The target is a circadian clock KaiB family protein from an Actinomycetota bacterium.

Target sequence: MNVGDEMATYSYRIYVVANRPSSRAALDNLRALCEASVPGDYELEVVDVLHQPDRAEVARIMVTPTVVKLAPLPRRRVIGDLSDRRLAAIALDLFGHEDEATRGGMR

Starting nanobody, numbered sequentially: QVQLVESGGGSVQAGGSLRLSCAASGSIVIFNEMGWYRQAPGKQRELVAAIRDDGTTKYADFVKGRFTISRDNAKNTVYLQMNSLKPEDTAVYYCKAILLLGGSPRARIVYWGQGTQVTVSS

No binder here has been made or tested, so every structure and outcome is computed rather than measured.

Step 1. Is p.Ala107Asp with p.Arg108Phe an upgrade over the starting nanobody?

Prediction: No, it is a large downgrade, with no reliable pose. In the starting CDR3, Ala107 rests against target Gly40 and Tyr42, while Arg108 pairs its backbone with the target strand at Tyr42 and Leu44 and lies against Glu43. Adding a negative charge and removing a positive one probably suits this acidic stretch badly.

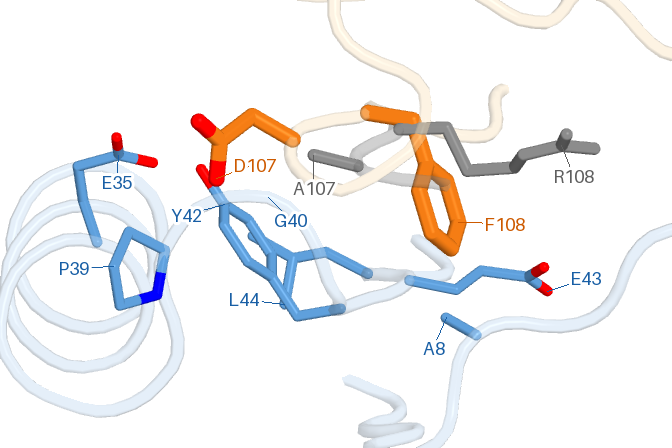
p.Ala107Asp and p.Arg108Phe laid onto the earlier pose near target Gly40, Tyr42 and Glu43, with old side chains gray, new ones orange and target residues blue. These views use one predicted model apiece and draw its polar contacts as dashes; a bond that most other predictions lack is treated as absent in the text.

Step 2. How does p.Ala107Thr with p.Ile109Val look for binding?

Prediction: Very poor, and the model cannot place the binder with confidence. Branched threonine may crowd the spot alanine fills beside target Gly40 and Tyr42, while valine shortens the side chain that meets target Leu44. Either could be responsible.

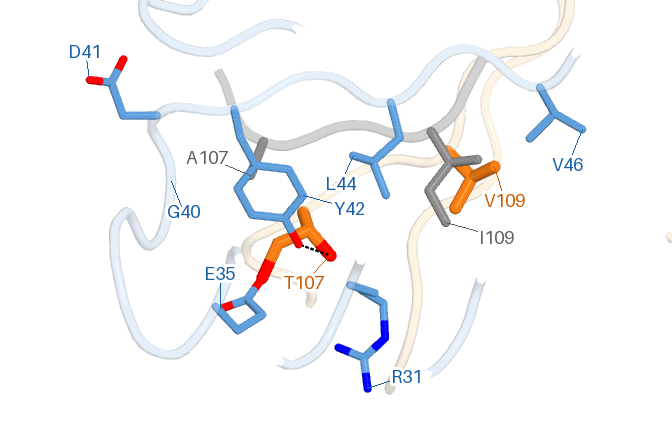
p.Ala107Thr and p.Ile109Val with target Gly40, Tyr42 and Leu44.

Step 3. Is p.Glu33Val something I'd regret ordering?

Prediction: No, binding improves, and this variant becomes the current lead. CDR1 position 33 touches target Val3 before and after, but a hydrophobic side chain is plausibly a better neighbour for it than a carboxylate. Binder Ile98 also gains contact with target Gly4, and Arg108 a hydrogen bond to the target's Glu6 backbone. Binder Trp112 trades its bond to target Glu45 for one to Gln52.

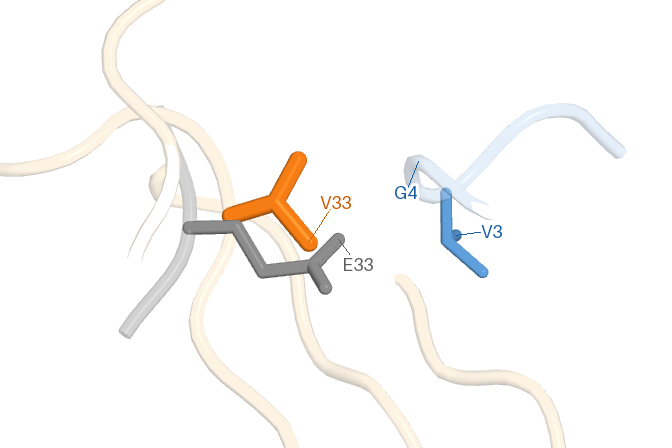
p.Glu33Val with target Val3 and Gly4.

Step 4. Does p.Val33Phe with p.Ala50Val help, hurt or stay neutral?

Prediction: Roughly neutral, so the current lead stays. Phe33 shifts to target Gly4, CDR2 position 50 keeps touching target Val3, and binder Arg52 loses Val3. This patch seems to tolerate larger hydrophobic groups without rewarding them.

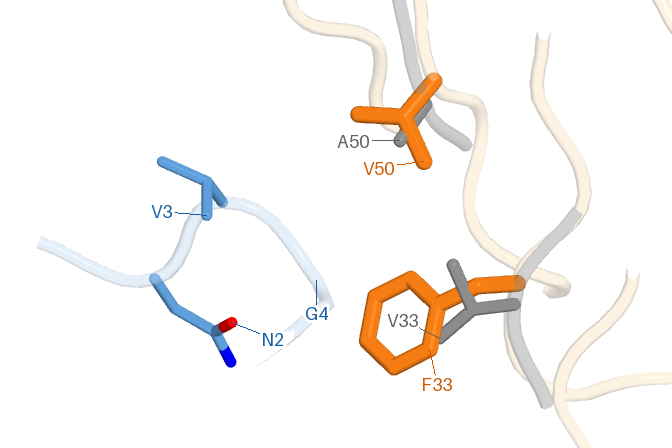
p.Val33Phe and p.Ala50Val with target Asn2, Val3 and Gly4.

Step 5. Is the variant with p.Ile98Met, p.Ala107Gly and p.Arg108Ser likely to gain or lose affinity?

Prediction: Likely to lose a great deal. Met98 still meets target Gly4, but Gly107 only grazes Gly40 and Tyr42. Ser108 keeps backbone pairing with target Leu44 while giving up arginine's salt bridge to Glu43 and bonds to Gly4, Glu6 and Tyr42. Binder Arg106 loses hydrogen bonds too, suggesting that the CDR3 loosens.

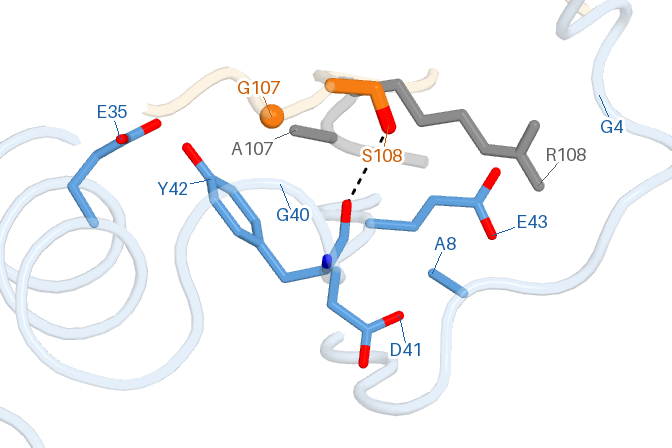
p.Ala107Gly and p.Arg108Ser with target Gly4, Gly40, Tyr42 and Glu43.

Step 6. Is p.Leu101Ile with p.Val110Pro an upgrade over the current lead?

Prediction: No, it is a steep downgrade, without a dependable pose. In the current lead, Leu101 contacts target Arg31 and Tyr42, and the Val110 backbone pairs with target Leu44 and Val46. Proline lacks the amide hydrogen that such pairing needs, making it the likelier cause.

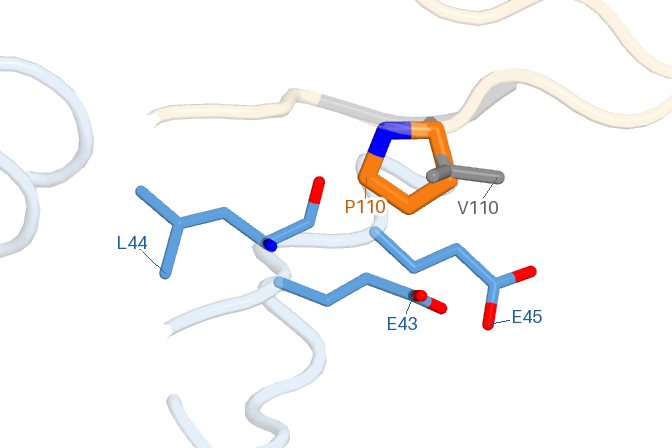
p.Val110Pro laid onto the earlier pose beside target Glu43, Leu44 and Glu45.

Step 7. How does p.Ala107Val look for binding?

Prediction: Poor; binding deteriorates sharply. Val107 contacts target Arg31 and Leu44 in place of Gly40 and Tyr42, and binder Leu101 and Ile98 lose their target contacts. This lone swap suggests that the site at 107 is too tight for a branched side chain.

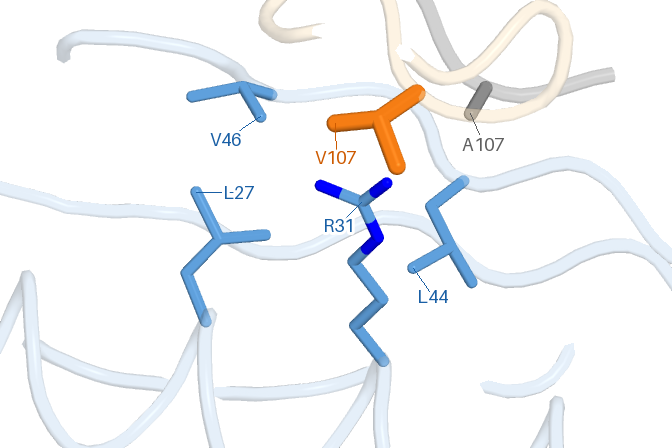
p.Ala107Val near target Arg31 and Leu44, with the old binder laid onto the new pose.

Step 8. Would I regret ordering p.Arg52Pro, p.Ser104Asp and p.Ala107Gly together?

Prediction: Probably; binding gets much worse, and no convincing pose emerges. The swaps alter the CDR2 contact with target Val3, the serine that hydrogen-bonds to the target's Gly40 backbone, and the alanine against Tyr42. Aspartate near target Asp41 may be repelled, but the effects cannot be separated.

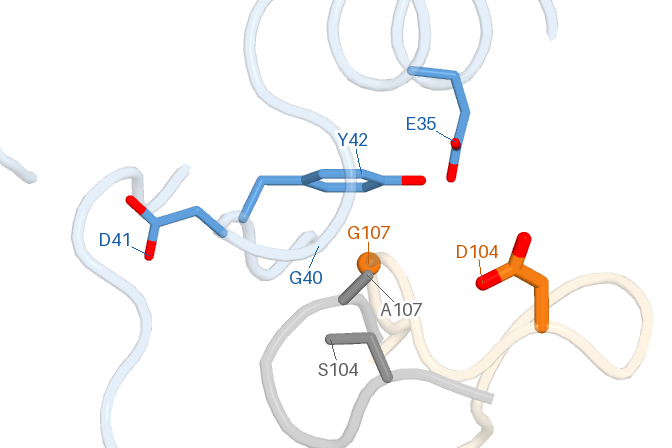
p.Ser104Asp and p.Ala107Gly with target Gly40, Asp41 and Tyr42.

Step 9. Do p.Lys58Val, p.Ile98Leu and p.Val110Tyr together help, hurt or stay neutral?

Prediction: They hurt badly. Tyr110 keeps the strand pairing and adds a hydrogen bond to target Glu43. However, Val58 in CDR2 cannot form lysine's salt bridge to target Asp5, and Leu98 scarcely reaches Gly4. Those losses may outweigh the gain, or tyrosine may itself fit poorly.

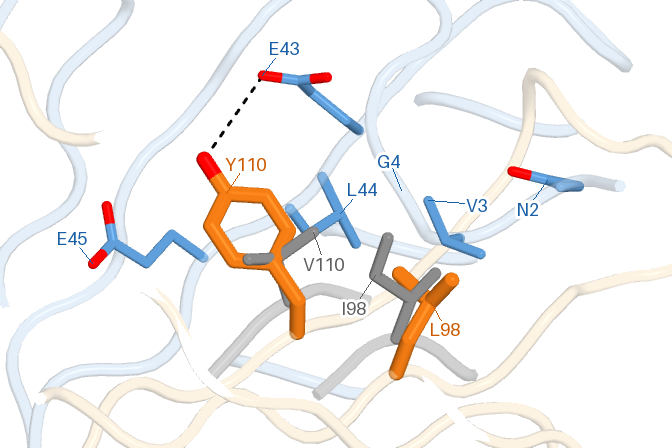
p.Ile98Leu and p.Val110Tyr with target Gly4, Glu43, Leu44 and Glu45.

Step 10. Is affinity likely to rise or fall with p.Lys58Thr, p.Pro105Leu and p.Arg106Lys?

Prediction: Likely to fall. Thr58 lets go of target Val3 and Asp5, while Leu105 picks up Met1. Lys106 still touches target Ala8 and Asp41 but lacks arginine's salt bridge to Asp41 and bonds to Met7, Thr9 and Tyr42. Charge alone may not replace arginine's broad hydrogen-bonding group.

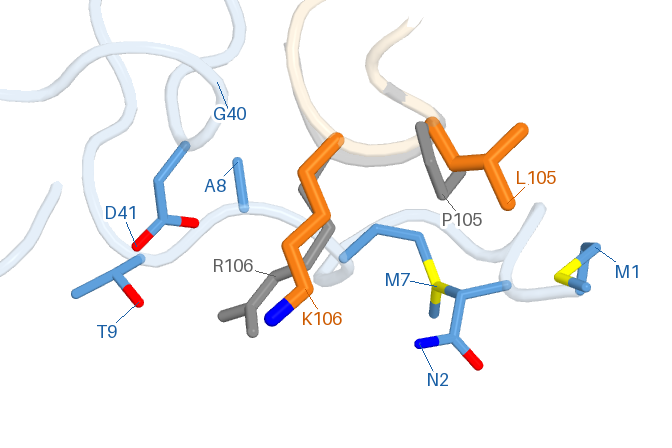
p.Pro105Leu and p.Arg106Lys with target Met1, Ala8 and Asp41.

Step 11. Is p.Ser104Thr with p.Arg108Asn an upgrade over the current lead?

Prediction: No, it is a major downgrade, and the pose becomes uncertain. Threonine retains a hydroxyl near target Gly40, but short, neutral asparagine cannot reproduce arginine's salt bridge to target Glu43. That loss is a plausible cause.

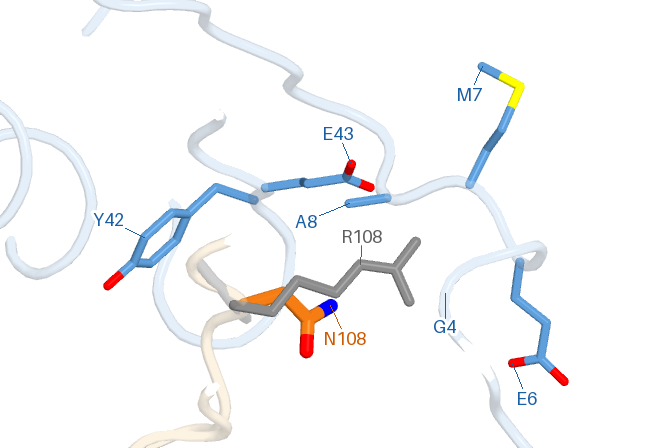
p.Arg108Asn with target Gly4, Glu6 and Glu43.

Step 12. How does p.Thr56Gly look for binding?

Prediction: Unremarkable, with binding about unchanged, so the swap is not kept. Neither residue at this CDR2 position holds a lasting target contact. Binder Ile98 slips off target Gly4 at no evident cost.

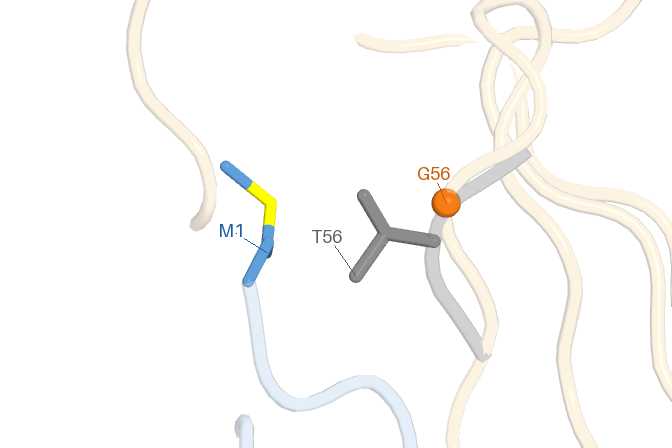
p.Thr56Gly with target Met1.

Step 13. Is p.Ile109Asp with p.Val110Lys something I'd regret ordering?

Prediction: Probably; binding gets worse. The binder adopts a different pose in which neither residue holds the target, and backbone pairing from position 110 to target Leu44 and Val46 disappears. Aspartate favors strands less than isoleucine does and is a poor partner for those hydrophobic residues, which may explain the shift.

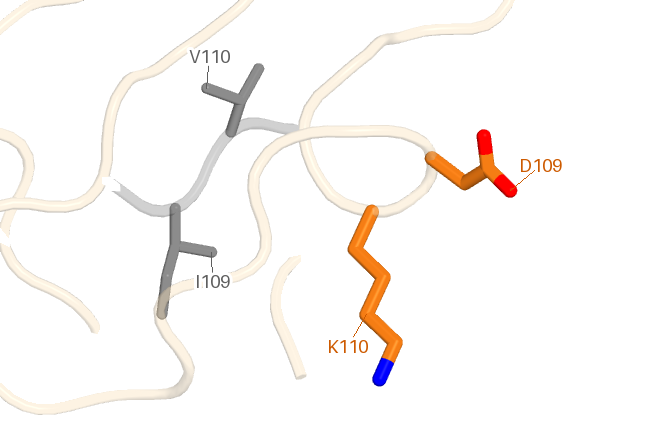
p.Ile109Asp and p.Val110Lys with the old binder laid onto the new pose and no target residue close enough to draw.

Step 14. Does p.Val29Thr with p.Gly103Pro help, hurt or stay neutral?

Prediction: It helps, and both swaps pass into the current lead. Neither position, in CDR1 and CDR3 respectively, steadily touches the target before or after, so contacts do not explain the gain. Proline might stiffen the loop in a useful shape, but that is conjecture.

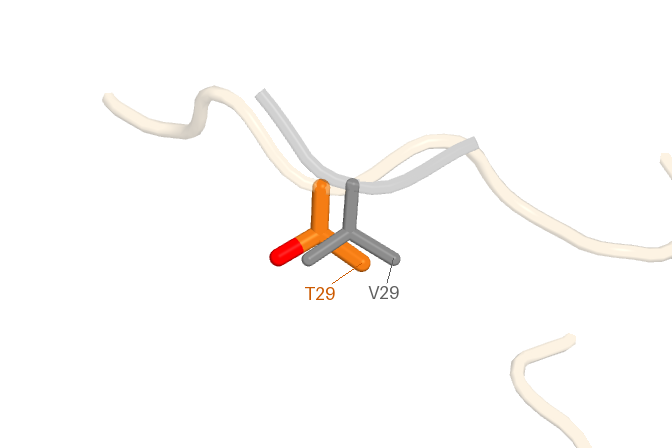
p.Val29Thr, with no target residue close enough to draw.

Step 15. Is the variant with p.Ala50Met, p.Arg52Trp and p.Arg106Phe likely to gain or lose affinity?

Prediction: Likely to lose heavily, with no trustworthy pose. In the current lead, Arg52 hydrogen-bonds to the target's Asn2 backbone and Arg106 forms a salt bridge with target Asp41. The aromatic replacements remove both positive charges, and Met50 adds bulk near target Val3. Lost polar contacts and crowding could each contribute.

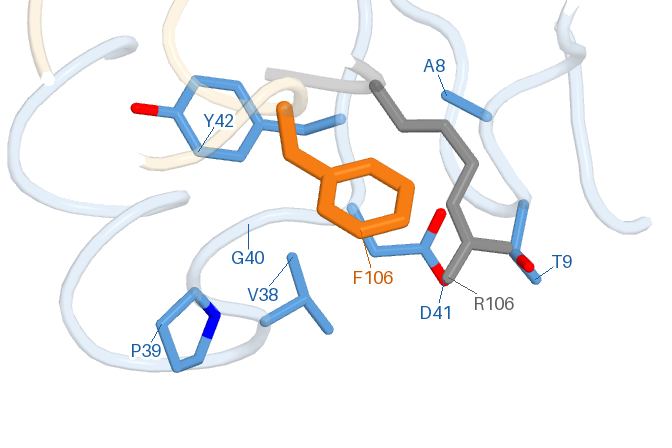
p.Arg106Phe laid onto the earlier pose near target Ala8, Asp41 and Tyr42.

Step 16. Is p.Ser104Thr with p.Tyr111Met an upgrade over the current lead?

Prediction: No, it is a downgrade. Thr104 preserves the hydrogen bond to target Gly40 but no longer sits snugly against it. Met111 only brushes target Val46, where tyrosine makes firm contact. Looser packing at either position could account for the drop.

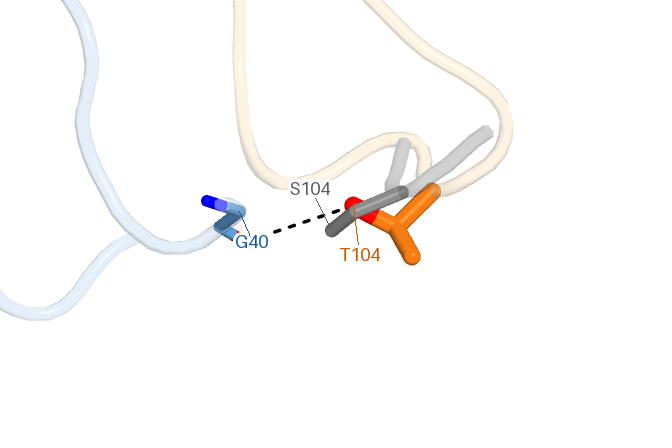
p.Ser104Thr with target Gly40.

Step 17. How do p.Asn32Asp, p.Ala107Ser and p.Arg108Lys look together for binding?

Prediction: Promising; binding improves, and all three swaps are kept. Ser107 retains alanine's contacts and adds hydrogen bonds to the target backbone at Gly40, Asp41 and Tyr42. Lys108 preserves the strand pairing and the salt bridge to target Glu43, although binder Arg106 loses its backbone bond to Tyr42. CDR1 position 32 makes no steady contact either way. Serine's small size and hydroxyl offer a plausible explanation, but no variant isolates it.

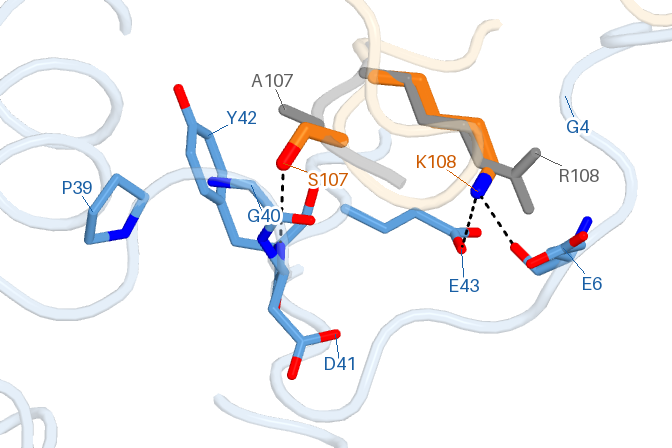
p.Ala107Ser and p.Arg108Lys with target Gly40, Asp41, Tyr42 and Glu43.

The best design overall carries p.Val29Thr, p.Asn32Asp, p.Glu33Val, p.Gly103Pro, p.Ala107Ser and p.Arg108Lys. It is predicted to bind far better than the starting nanobody, with a confidently modelled interface.

Final sequence: QVQLVESGGGSVQAGGSLRLSCAASGSITIFDVMGWYRQAPGKQRELVAAIRDDGTTKYADFVKGRFTISRDNAKNTVYLQMNSLKPEDTAVYYCKAILLLGPSPRSKIVYWGQGTQVTVSS

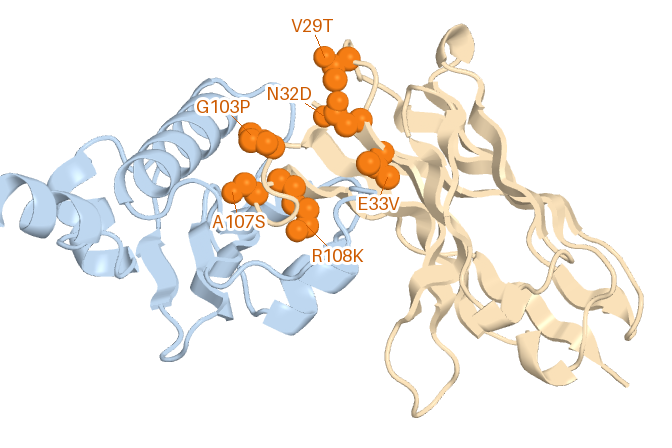
The final complex, with the target pale blue, the binder pale orange and side chains that differ from the start as orange spheres.

For this target, the predictions favor a CDR3 that pairs its backbone, through binder positions 108 and 110, with the target strand from Tyr42 to Val46. Along that strand they favor Ile109, Val110 and Tyr111, with arginine at 106 facing target Asp41 and lysine or arginine at 108 facing Glu43. Near target Gly40 they favor small residues: serine at 104, and serine or alanine at 107. At the target's N-terminus they favor a hydrophobic residue at 33, with Arg52 and Lys58 retained to reach target Asn2 and Asp5.

They disfavor branching at 107, most clearly valine. Since the other losses come from combined swaps, they argue more tentatively against glycine or aspartate at 107, proline or charges at 109 and 110, and removal of the positive charges that meet the target's acidic residues.